Reading the interface between an antibody and a DUF3158 family protein

The target is a DUF3158 family protein from Pseudomonas, or possibly one domain of it. The site consists mainly of a long loop near the start of the chain, a helix bearing acidic and aromatic side chains, and the short loop leading into that helix.

Target sequence: MEQGELGVAEKRRRQVGGTPFTLLPARLIEQRTSARTTFLRWQHIATRRMGVGVWSEMLRQDKTPEYLLQDLYEMELQRITLNMQISLIHSIGKQAAECAEKMGQAEAEFMGRLQQSQTRPGSVGM

Starting antibody Fv: VH: QVQLVQSGSEVKKPGASVTVSCKASGYTSTNAYIHWVRQAPGQGLEWIGWINLNNDRTNYGQKFEDRVSMTRETSISTAYMELRSLRSDDTAVYYCLTEEGEDDYLFYYWGQGTLVTVSS VL: DIQMTQSPSTLSASVGDRVTITCRASQTIHDYLAWYQQKPGKAPNILIYKASSLYNGVPARFSGGGSGTEFTLTISGLQPDDFATYYCQQLYSLPLTFGQGTKVEIK

Structure prediction before any mutation:
């Protein structure tokens, strides 16, 4: 939900949000998960109902203009792709942090051993 | 605020072509569609077509399909409508328009209009 | 093509009157209807979208109603600024067609 994630989500929504898209009963919004990442989800404007079921219902209804169907499909593909990218970036960041922590622990043990060697008579300094 | 500024009026002979430009000032480069509408003197409004700014897909009214092309240049935030094989009944004021929805607000923007006169 | 028919074509009224303009679609357009006001020499201004939603900044005396094939624009308490030509437009099916217009004139 940092500026980068919010900016990307806003641009995607704005990119497909012109006339007559803003007249539809649903929109794509950002939602924060318990893992503190932000994903895109469909929201029914009047009922506040969430999820891909909102999109599929809208796609099936006769009242949805036919000329919007291609754009609605492409928007859902973009939502799926962007959410997968957000999930991957978060997972990579978590693994990098764990890697850095393990390297820090190894460095601390190494430096401790070097310090022990420097205090011994006759050490060659390693 | 978005403002749509159109090119100046034009006088053309039958058979010629005209291109009307529509430049957006302010922040709108992410709007999905630019529409073109015309109004003959003393007459009602007629939808010509649109261009989708995300993918350059166009849809034209059947009446105009063979004679109209809609394009855009992203680097200068300008949309273009070319109408070919002009006839005297193409004399009209031509408008571009866009709509921007952000949060719960709808913003509706029309250009000032471009008079195209077709006469011999 | 979906034809949009407005009635009346011309309407004479006095300041303070309640006026109603009707727009009829040749087939269902659900609620994909907009209303516009146009004054001479100017581009149209949107009043109502989605059949009944008031555009931001439009006076509350304007209201829209209907769905499917029959729609109304009502002006409650007509003001001098309201003498203009009004158009409906369907946004359900291409081409996005307009009604022929209703001119509201001072009586």
């Amino acid at each position: 939900m940092e500026q980068g994630e919010l900016g990307v989500a806003e641009k995607r929504r704005r990119q497909v949000g012109g006339t007559p898209f803003t007249l539809l009963p649903a929109r794509l919004i950002e939602q924060r998960t318990s893992a503190r990442t932000t994903f895109l989800r469909w929201q029914h404007i009047a009922t506040r109902r969430m999820g891909v079921g909102v999109w599929s219902e809208m796609l099936r209804q006769d009242k949805t203009p036919e000329y919007l169907l291609q754009d609605l499909y492409e928007m859902e593909l973009q939502r799926i792709t962007l959410n997968m990218q957000i999930s991957l970036i978060h997972s990579i960041g978590k693994q990098a942090a764990e890697c850095a922590e393990k390297m820090g622990q190894a460095e601390a043990e190494f430096m401790g051993r070097l310090q022990q060697s420097q205090t011994r008579p006759g050490s060659v300094g390693m | 605020q978005v403002q749509l500024v159109q090119s100046g009026s034009e006088v053309k002979k039958p058979g010629a072509s005209v291109t009307v430009s529509c430049k957006a000032s302010g922040y709108t480069s992410t709007n999905a569609y630019i529409h073109w509408v015309r109004q003959a003197p003393g007459q009602g409004l007629e939808w010509i077509g649109w261009i989708n700014l995300n993918n350059d897909r166009t849809n034209y009214g059947q009446k105009f399909e063979d004679r109209v092309s809609m394009t855009r240049e992203t680097s200068i935030s300008t949309a273009y409508m070319e109408l070919r094989s002009l006839r005297s009944d193409d004399t009209a004021v031509y408008y571009c328009l866009t709509e921007e929805g952000e949060d719960d607000y709808l913003f509706y923007y029309w250009g000032q209009g471009t008079l195209v006169t077709v006469s011999s | 093509d979906i034809q949009m028919t407005q009635s009346p074509s011309t309407l004479s009224a006095s300041v303070g009157d309640r006026v109603t303009i009707t727009c009829r679609a040749s087939q269902t357009i659900h609620d994909y209807l907009a209303w516009y006001q146009q004054k001479p020499g100017k581009a149209p201004n949107i009043l109502i979208y989605k059949a009944s939603s008031l555009y931001n900044g439009v006076p509350a005396r304007f209201s829209g109603g209907g769905s499917g094939t029959e729609f109304t624009l009502t002006i409650s308490g007509l003001q001098p600024d309201d003498f203009a030509t009004y158009y409906c437009q369907q946004l359900y099916s291409l081409p996005l067609t307009f009604g022929q217009g209703t001119k509201v004139e001072i009586k």

Every structure and change in binding described here is a computer prediction, with no laboratory measurement behind it. Numbering runs sequentially along each chain, not by an antibody scheme. Each candidate makes one or more swaps in the template, meaning the best design so far.

Light-chain Tyr32 rests against target Leu23, Leu24 and Pro65 and hydrogen-bonds to the Lys63 backbone. Is Tyr32→Phe likely to strengthen binding?

Result: No, it is predicted to weaken it greatly, and the candidate cannot be placed reliably on the target. Phenylalanine lacks only the hydroxyl, which suggests that the hydrogen bond matters.

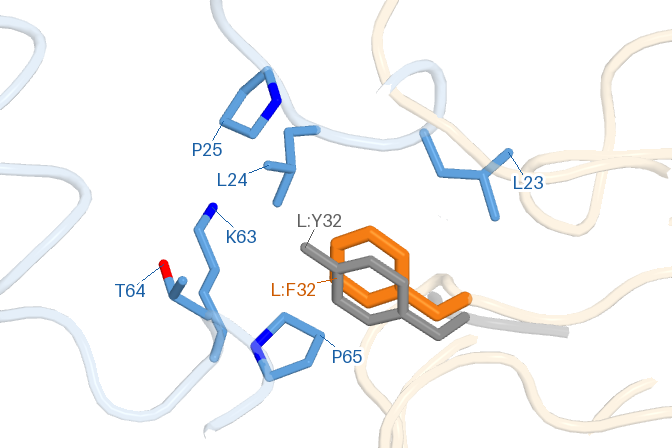
Light-chain Tyr32→Phe, with the old side chain gray, the new one orange, and target residues including Leu23, Lys63 and Pro65 blue. Throughout, dashed lines are the polar contacts of just the one model drawn; only those that persist from model to model count as bonds in the text.

Light-chain His30 lies against target Lys63. Is predicted binding lost with His30→Asp?

Result: Yes, it declines sharply, leaving no dependable model of the complex. An acid might seem to suit a lysine, but aspartate gives up the ring and may be repelled by neighboring target Asp62.

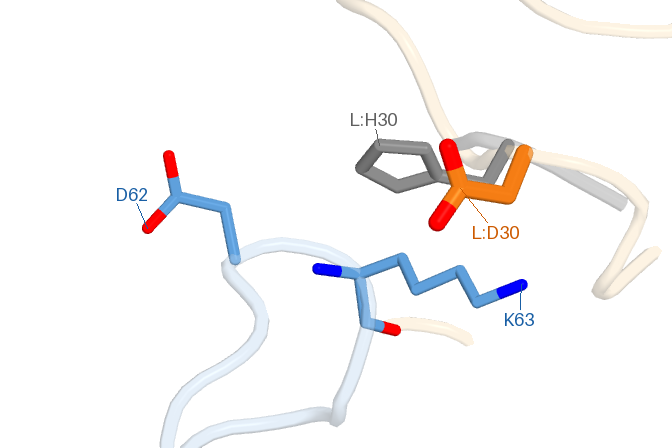
Light-chain His30→Asp beside target Asp62 and Lys63.

Light-chain Tyr32→Leu puts a branched side chain where the ring meets target Leu23, Leu24, Lys63 and Pro65. Does it make a better predicted binder?

Result: No, a far worse one, with no trustworthy placement. Like phenylalanine, leucine has no side-chain hydrogen-bond donor, so hydrophobicity alone appears insufficient here.

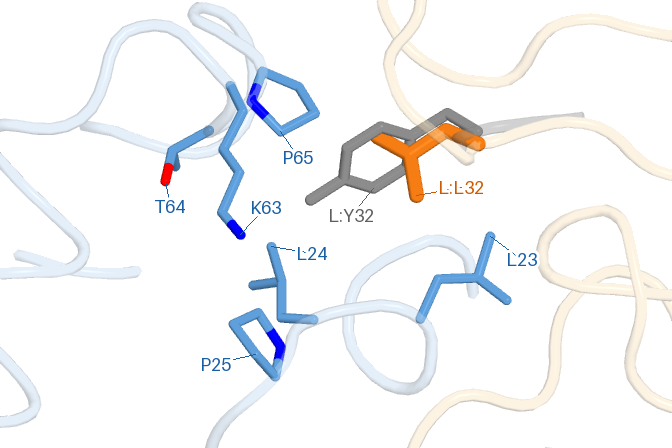
Light-chain Tyr32→Leu with target Leu23, Leu24, Lys63 and Pro65.

Heavy-chain Thr30, in CDR-H1, only grazes target Arg14 and Gln15. Is Thr30→Tyr likely to strengthen binding?

Result: No, it is predicted to be about neutral, and the template stays. Tyrosine finds no lasting partner, so its extra bulk probably goes unused.

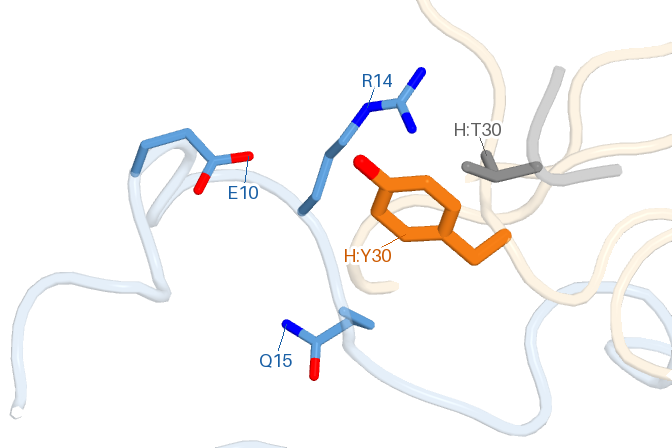
Heavy-chain Thr30→Tyr near target Glu10, Arg14 and Gln15.

Heavy-chain Tyr33 covers target Thr19 and Pro20 and hydrogen-bonds to Asp71, while heavy-chain Glu102 forms a salt bridge with target Arg14. Light-chain Tyr92 lies on target Lys63 and Pro65 and bonds to the Asp62 backbone. Is predicted binding lost with heavy-chain Tyr33→Phe + heavy-chain Glu102→Pro + light-chain Tyr92→Arg?

Result: Yes, it falls steeply, and the new contacts are too uncertain to read. All three swaps remove a polar group in use, so none can be singled out.

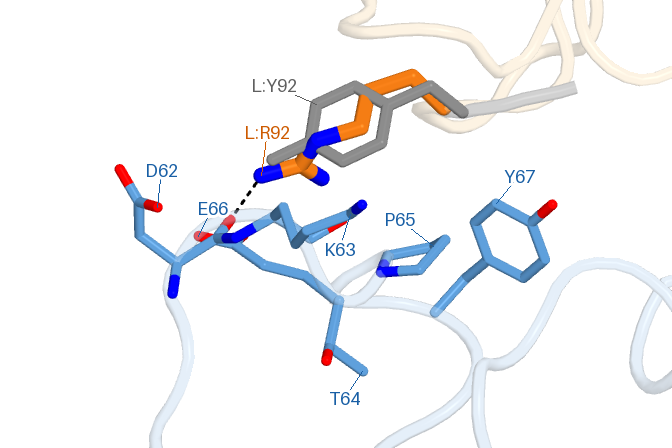
Light-chain Tyr92→Arg beside target Asp62, Lys63 and Pro65.

Heavy-chain Tyr33→Phe + heavy-chain Glu102→Gly + light-chain Tyr92→Arg replaces the same partners of target Asp71, Arg14 and Asp62. Does it make a better predicted binder?

Result: No, a worse one, again without a reliable placement. The smaller setback suggests that, in this combination, CDR-H3 tolerates flexible glycine better than rigid proline.

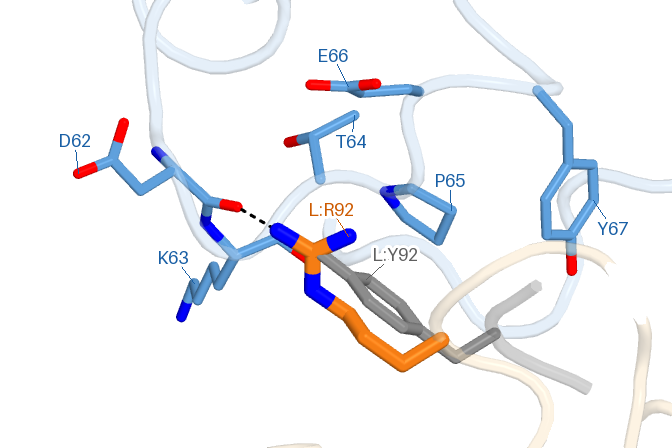
Light-chain Tyr92→Arg along the target stretch from Asp62 to Tyr67.

Heavy-chain Arg57, in CDR-H2, forms salt bridges with Asp71 and Glu74 on the target helix. Is Arg57→Thr likely to strengthen binding?

Result: No, predicted binding is much weaker, and no convincing complex emerges. Short, uncharged threonine probably leaves this acidic patch without a counter-charge.

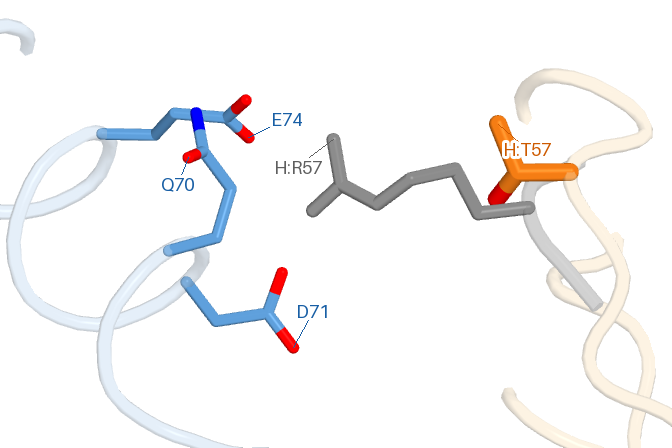
Heavy-chain Arg57→Thr with target Gln70, Asp71 and Glu74.

Heavy-chain Gly101, in CDR-H3, makes only faint contact with target Gly17 and Thr22. Is predicted binding lost with Gly101→Val?

Result: No, it improves, and this candidate becomes the template. Valine brushes target Arg14, Gln15, Thr22 and Arg27, while light-chain Tyr32 loses its packing on target Leu24. These contacts do not explain the gain, though valine may steady the loop.

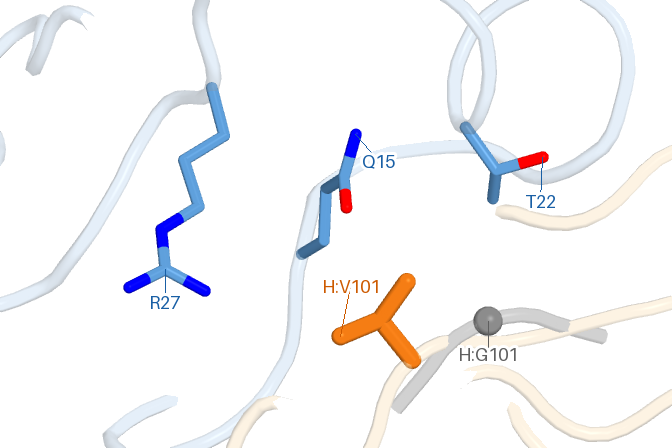
Heavy-chain Gly101→Val near target Gln15, Thr22 and Arg27.

Heavy-chain Ser29 just reaches target Arg14. Light-chain Leu91 touches target Leu23 and bonds through its own backbone to target Tyr67, while light-chain Tyr92 engages target Asp62, Lys63 and Pro65. Does heavy-chain Ser29→Arg + light-chain Leu91→Asn + light-chain Tyr92→Trp make a better predicted binder?

Result: No, a far worse one, whose position on the target is unresolved. Disturbed CDR-L3 packing is a plausible cause, but the swaps cannot be judged separately.

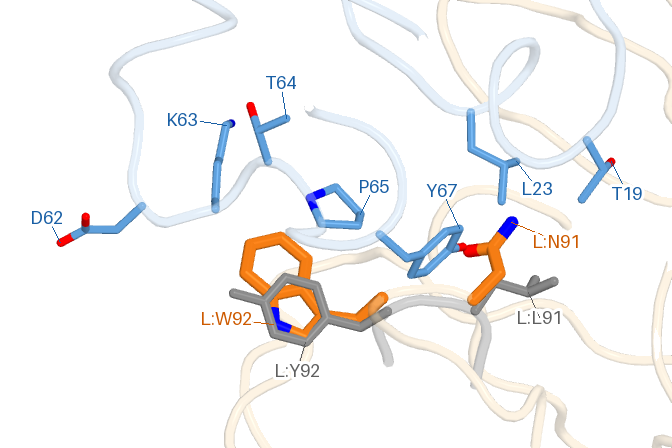
Light-chain Leu91→Asn + Tyr92→Trp with target Leu23, Asp62, Pro65 and Tyr67.

In the current template, light-chain Tyr32 sits against target Leu23 and Pro65. Is Tyr32→Trp likely to strengthen binding?

Result: Yes, a gain is predicted, and the swap joins the template. The antibody shifts, with tryptophan covering target Leu23, Leu24 and Pro65 and hydrogen-bonding to the Lys63 backbone. Light-chain His30 gains contact with target Asp62, while light-chain Leu91 leaves target Leu23 and heavy-chain Asp104 loses a salt bridge to target Arg48. Tryptophan probably suits this spot because it combines a broader ring with the donor that phenylalanine and leucine lack.

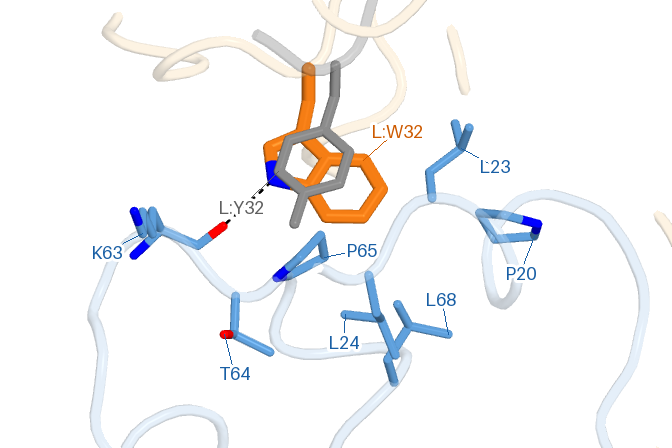
Light-chain Tyr32→Trp among target Leu23, Leu24, Lys63 and Pro65.

Heavy-chain Tyr33 now lies along target Gly18, Thr19 and Pro20 and bonds to Asp71. Heavy-chain Trp50 meets target Pro20 and Tyr67, and light-chain Leu94 touches that same tyrosine. Is predicted binding lost with heavy-chain Tyr33→Phe + heavy-chain Trp50→Leu + light-chain Leu94→Ser?

Result: No, it rises, and all three swaps enter the template. The antibody shifts again, bringing the phenylalanine onto target Phe21 and Leu68. The leucine rests on target Tyr67, which the serine only skims. Heavy-chain Thr30 and Asn31 gain hydrogen bonds to the target backbone at Gln15 and Gly17, and heavy-chain Asn54 gains one to target Gln78, while light-chain Lys50 loses its bond to the target Leu23 backbone. Smaller side chains may let the heavy chain settle differently, but the credit belongs to the set.

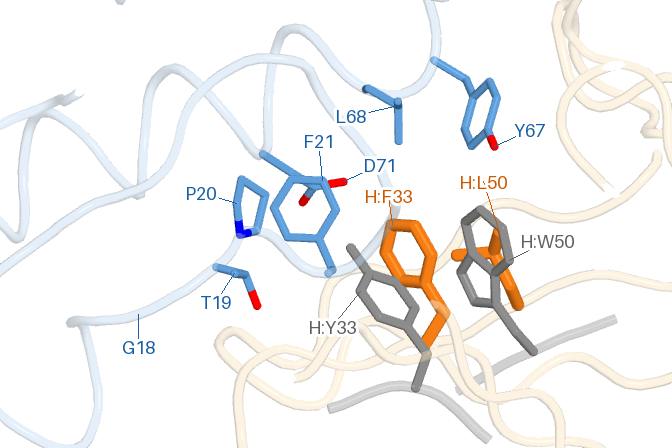
Heavy-chain Tyr33→Phe + Trp50→Leu with target Pro20, Phe21, Tyr67, Leu68 and Asp71.

Heavy-chain Leu50 leans on target Tyr67. Does Leu50→Pro make a better predicted binder?

Result: No, it is much the same, and leucine stays. Proline holds no steady contact, and heavy-chain Asn55 and light-chain Leu91 lose their bonds to target Asp71 and Tyr67, respectively. Gains elsewhere may compensate, including a backbone hydrogen bond between heavy-chain Asn31 and target Phe21.

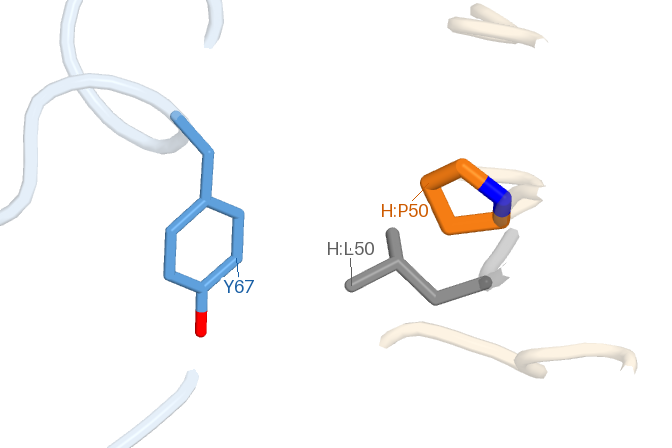
Heavy-chain Leu50→Pro beside target Tyr67.

Light-chain Leu96, in CDR-L3, also presses against target Tyr67. Is Leu96→Ile likely to strengthen binding?

Result: No, it is expected to weaken it. Isoleucine still meets the tyrosine, but heavy-chain Val101 loses target Leu23 and heavy-chain Asp104 loses target Ile45, despite new heavy-chain bonds to the target backbone at Arg14 and Gln15. Branching nearer the backbone may disturb the fit of neighboring CDR-H3.

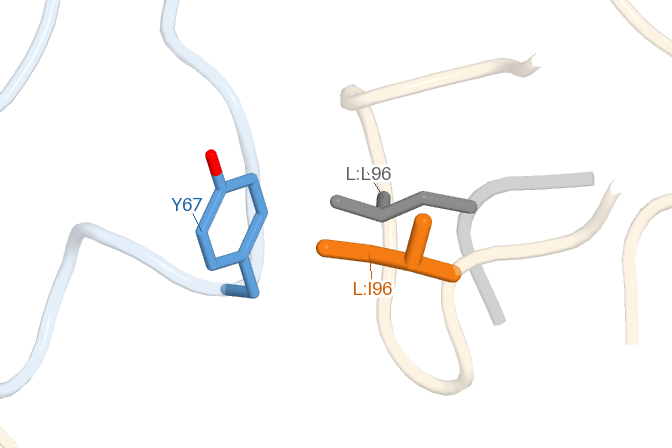
Light-chain Leu96→Ile beside target Tyr67.

Heavy-chain Arg57 now runs along target Gln70 and pairs with Asp71. Is predicted binding lost with Arg57→Lys?

Result: Yes, it declines. Lysine gives up both contacts and pairs with target Glu74, while heavy-chain Asp104 slips off target Ile45. Positive charge alone seems insufficient, perhaps because arginine's flat, forked tip can pack and pair at once.

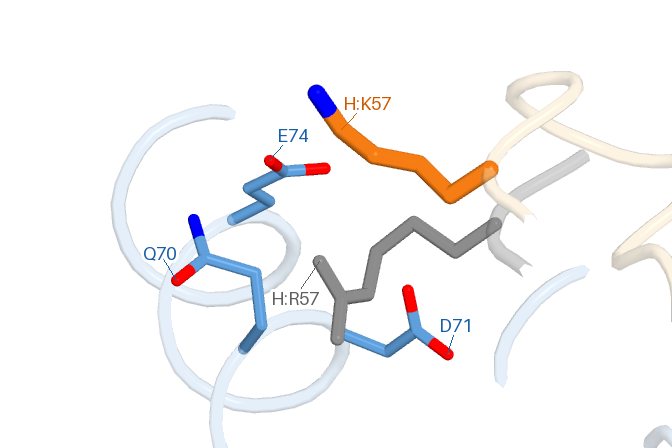
Heavy-chain Arg57→Lys with target Gln70, Asp71 and Glu74.

Heavy-chain Asn54 bonds to target Gln78, heavy-chain Arg57 holds target Gln70 and Asp71, and light-chain Tyr92 meets target Asp62, Lys63 and Pro65. Does heavy-chain Asn54→Asp + heavy-chain Arg57→Gly + light-chain Tyr92→Lys make a better predicted binder?

Result: No, a much worse one, with no credible bound arrangement. A more negative CDR-H2 probably suits the acidic helix poorly, though losing the tyrosine could also contribute.

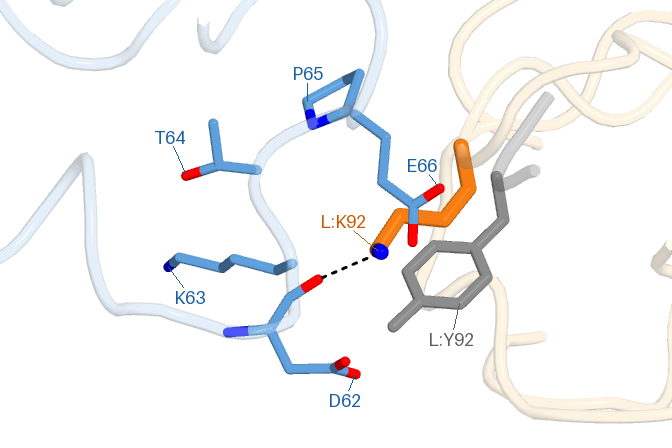
Light-chain Tyr92→Lys near target Asp62, Lys63 and Pro65.

Heavy-chain Val101 now nestles against target Thr19, Thr22 and Leu23. Is reverting it with Val101→Gly likely to strengthen binding?

Result: No, weaker binding is predicted. Glycine scarcely reaches target Gly17 and Gly18, and the heavy-chain hydrogen bonds to target Gln15, Gly17 and Gln78 disappear. Valine appears both to fill space against the target loop and to help position the other heavy-chain loops.

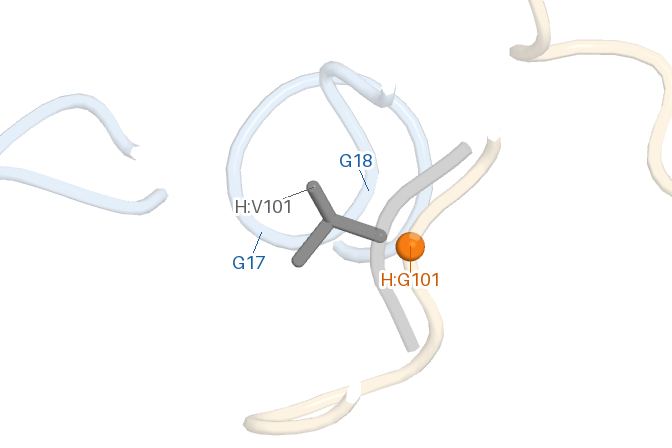
Heavy-chain Val101→Gly near target Gly17 and Gly18.

Heavy-chain Val101 contacts target Thr19, Thr22 and Leu23. Light-chain Trp32 covers target Thr22, Leu24 and Pro65 and bonds to the Lys63 backbone, and light-chain Ser94 grazes target Tyr67. Is predicted binding lost with heavy-chain Val101→Tyr + light-chain Trp32→Tyr + light-chain Ser94→Leu?

Result: Yes, it drops sharply, and the template stays. Heavy-chain Tyr101 touches target Thr22 and bonds to Arg27, light-chain Tyr32 meets target Leu23 and Pro65 without the backbone bond, and light-chain Leu94 rests on target Tyr67. The antibody shifts and loses its heavy-chain bonds to target Gln15, Gly17 and Gln78, which may outweigh the new packing. No single swap can be blamed.

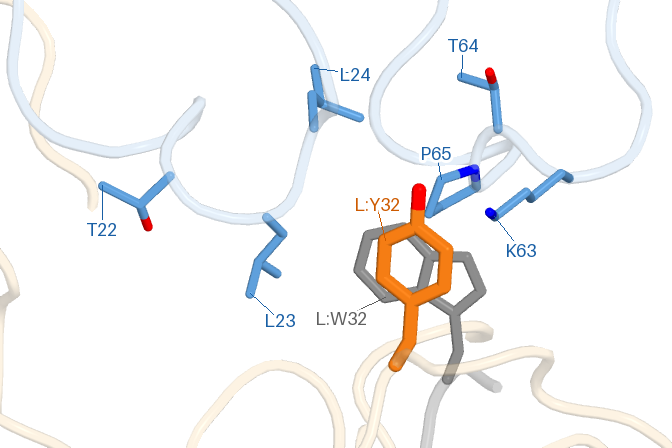
Light-chain Trp32→Tyr among target Thr22, Leu23, Leu24, Lys63 and Pro65.

The best design carries heavy-chain Tyr33→Phe + Trp50→Leu + Gly101→Val and light-chain Tyr32→Trp + Leu94→Ser. It is predicted to bind far better than the starting antibody, although confidence in its modelled interface is only moderate.

Its sequence: VH: QVQLVQSGSEVKKPGASVTVSCKASGYTSTNAFIHWVRQAPGQGLEWIGLINLNNDRTNYGQKFEDRVSMTRETSISTAYMELRSLRSDDTAVYYCLTEEVEDDYLFYYWGQGTLVTVSS VL: DIQMTQSPSTLSASVGDRVTITCRASQTIHDWLAWYQQKPGKAPNILIYKASSLYNGVPARFSGGGSGTEFTLTISGLQPDDFATYYCQQLYSSPLTFGQGTKVEIK

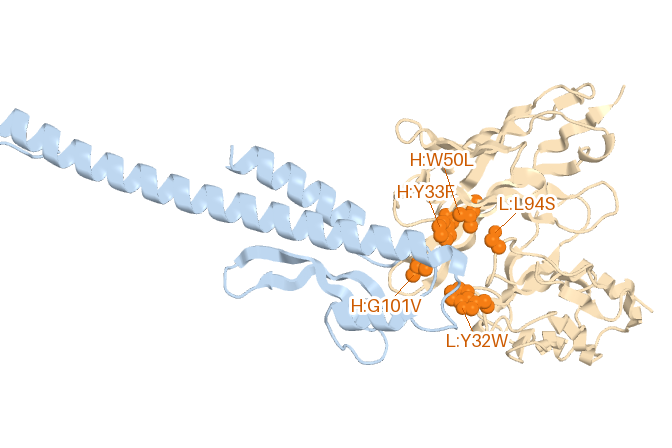
The whole final complex, with the target pale blue, the binder pale orange and side chains that differ from the start as orange spheres.

Against this target, the predictions favor a broad aromatic side chain with a hydrogen-bond donor at light-chain position 32, where tryptophan spans two target loops. They favor arginine at heavy-chain 57, facing target Asp71, and compact, hydrophobic valine at heavy-chain 101, against target Thr19, Thr22 and Leu23. Leucine is preferred to isoleucine at light-chain 96, beside target Tyr67. Heavy-chain Phe33 and Leu50 with light-chain Ser94 are favored as a set, although proline does about as well at heavy-chain 50. Around these, small polar side chains in CDR-H1 and CDR-H2 supply hydrogen bonds to the target loop and helix.

The predictions argue against removing the donor at light-chain 32, putting aspartate in place of light-chain His30, shortening heavy-chain Arg57 even to lysine, or returning to glycine at heavy-chain 101. Light-chain Tyr92 also looks worth keeping, with less certainty, since every candidate that replaces it fares worse but carries other swaps too.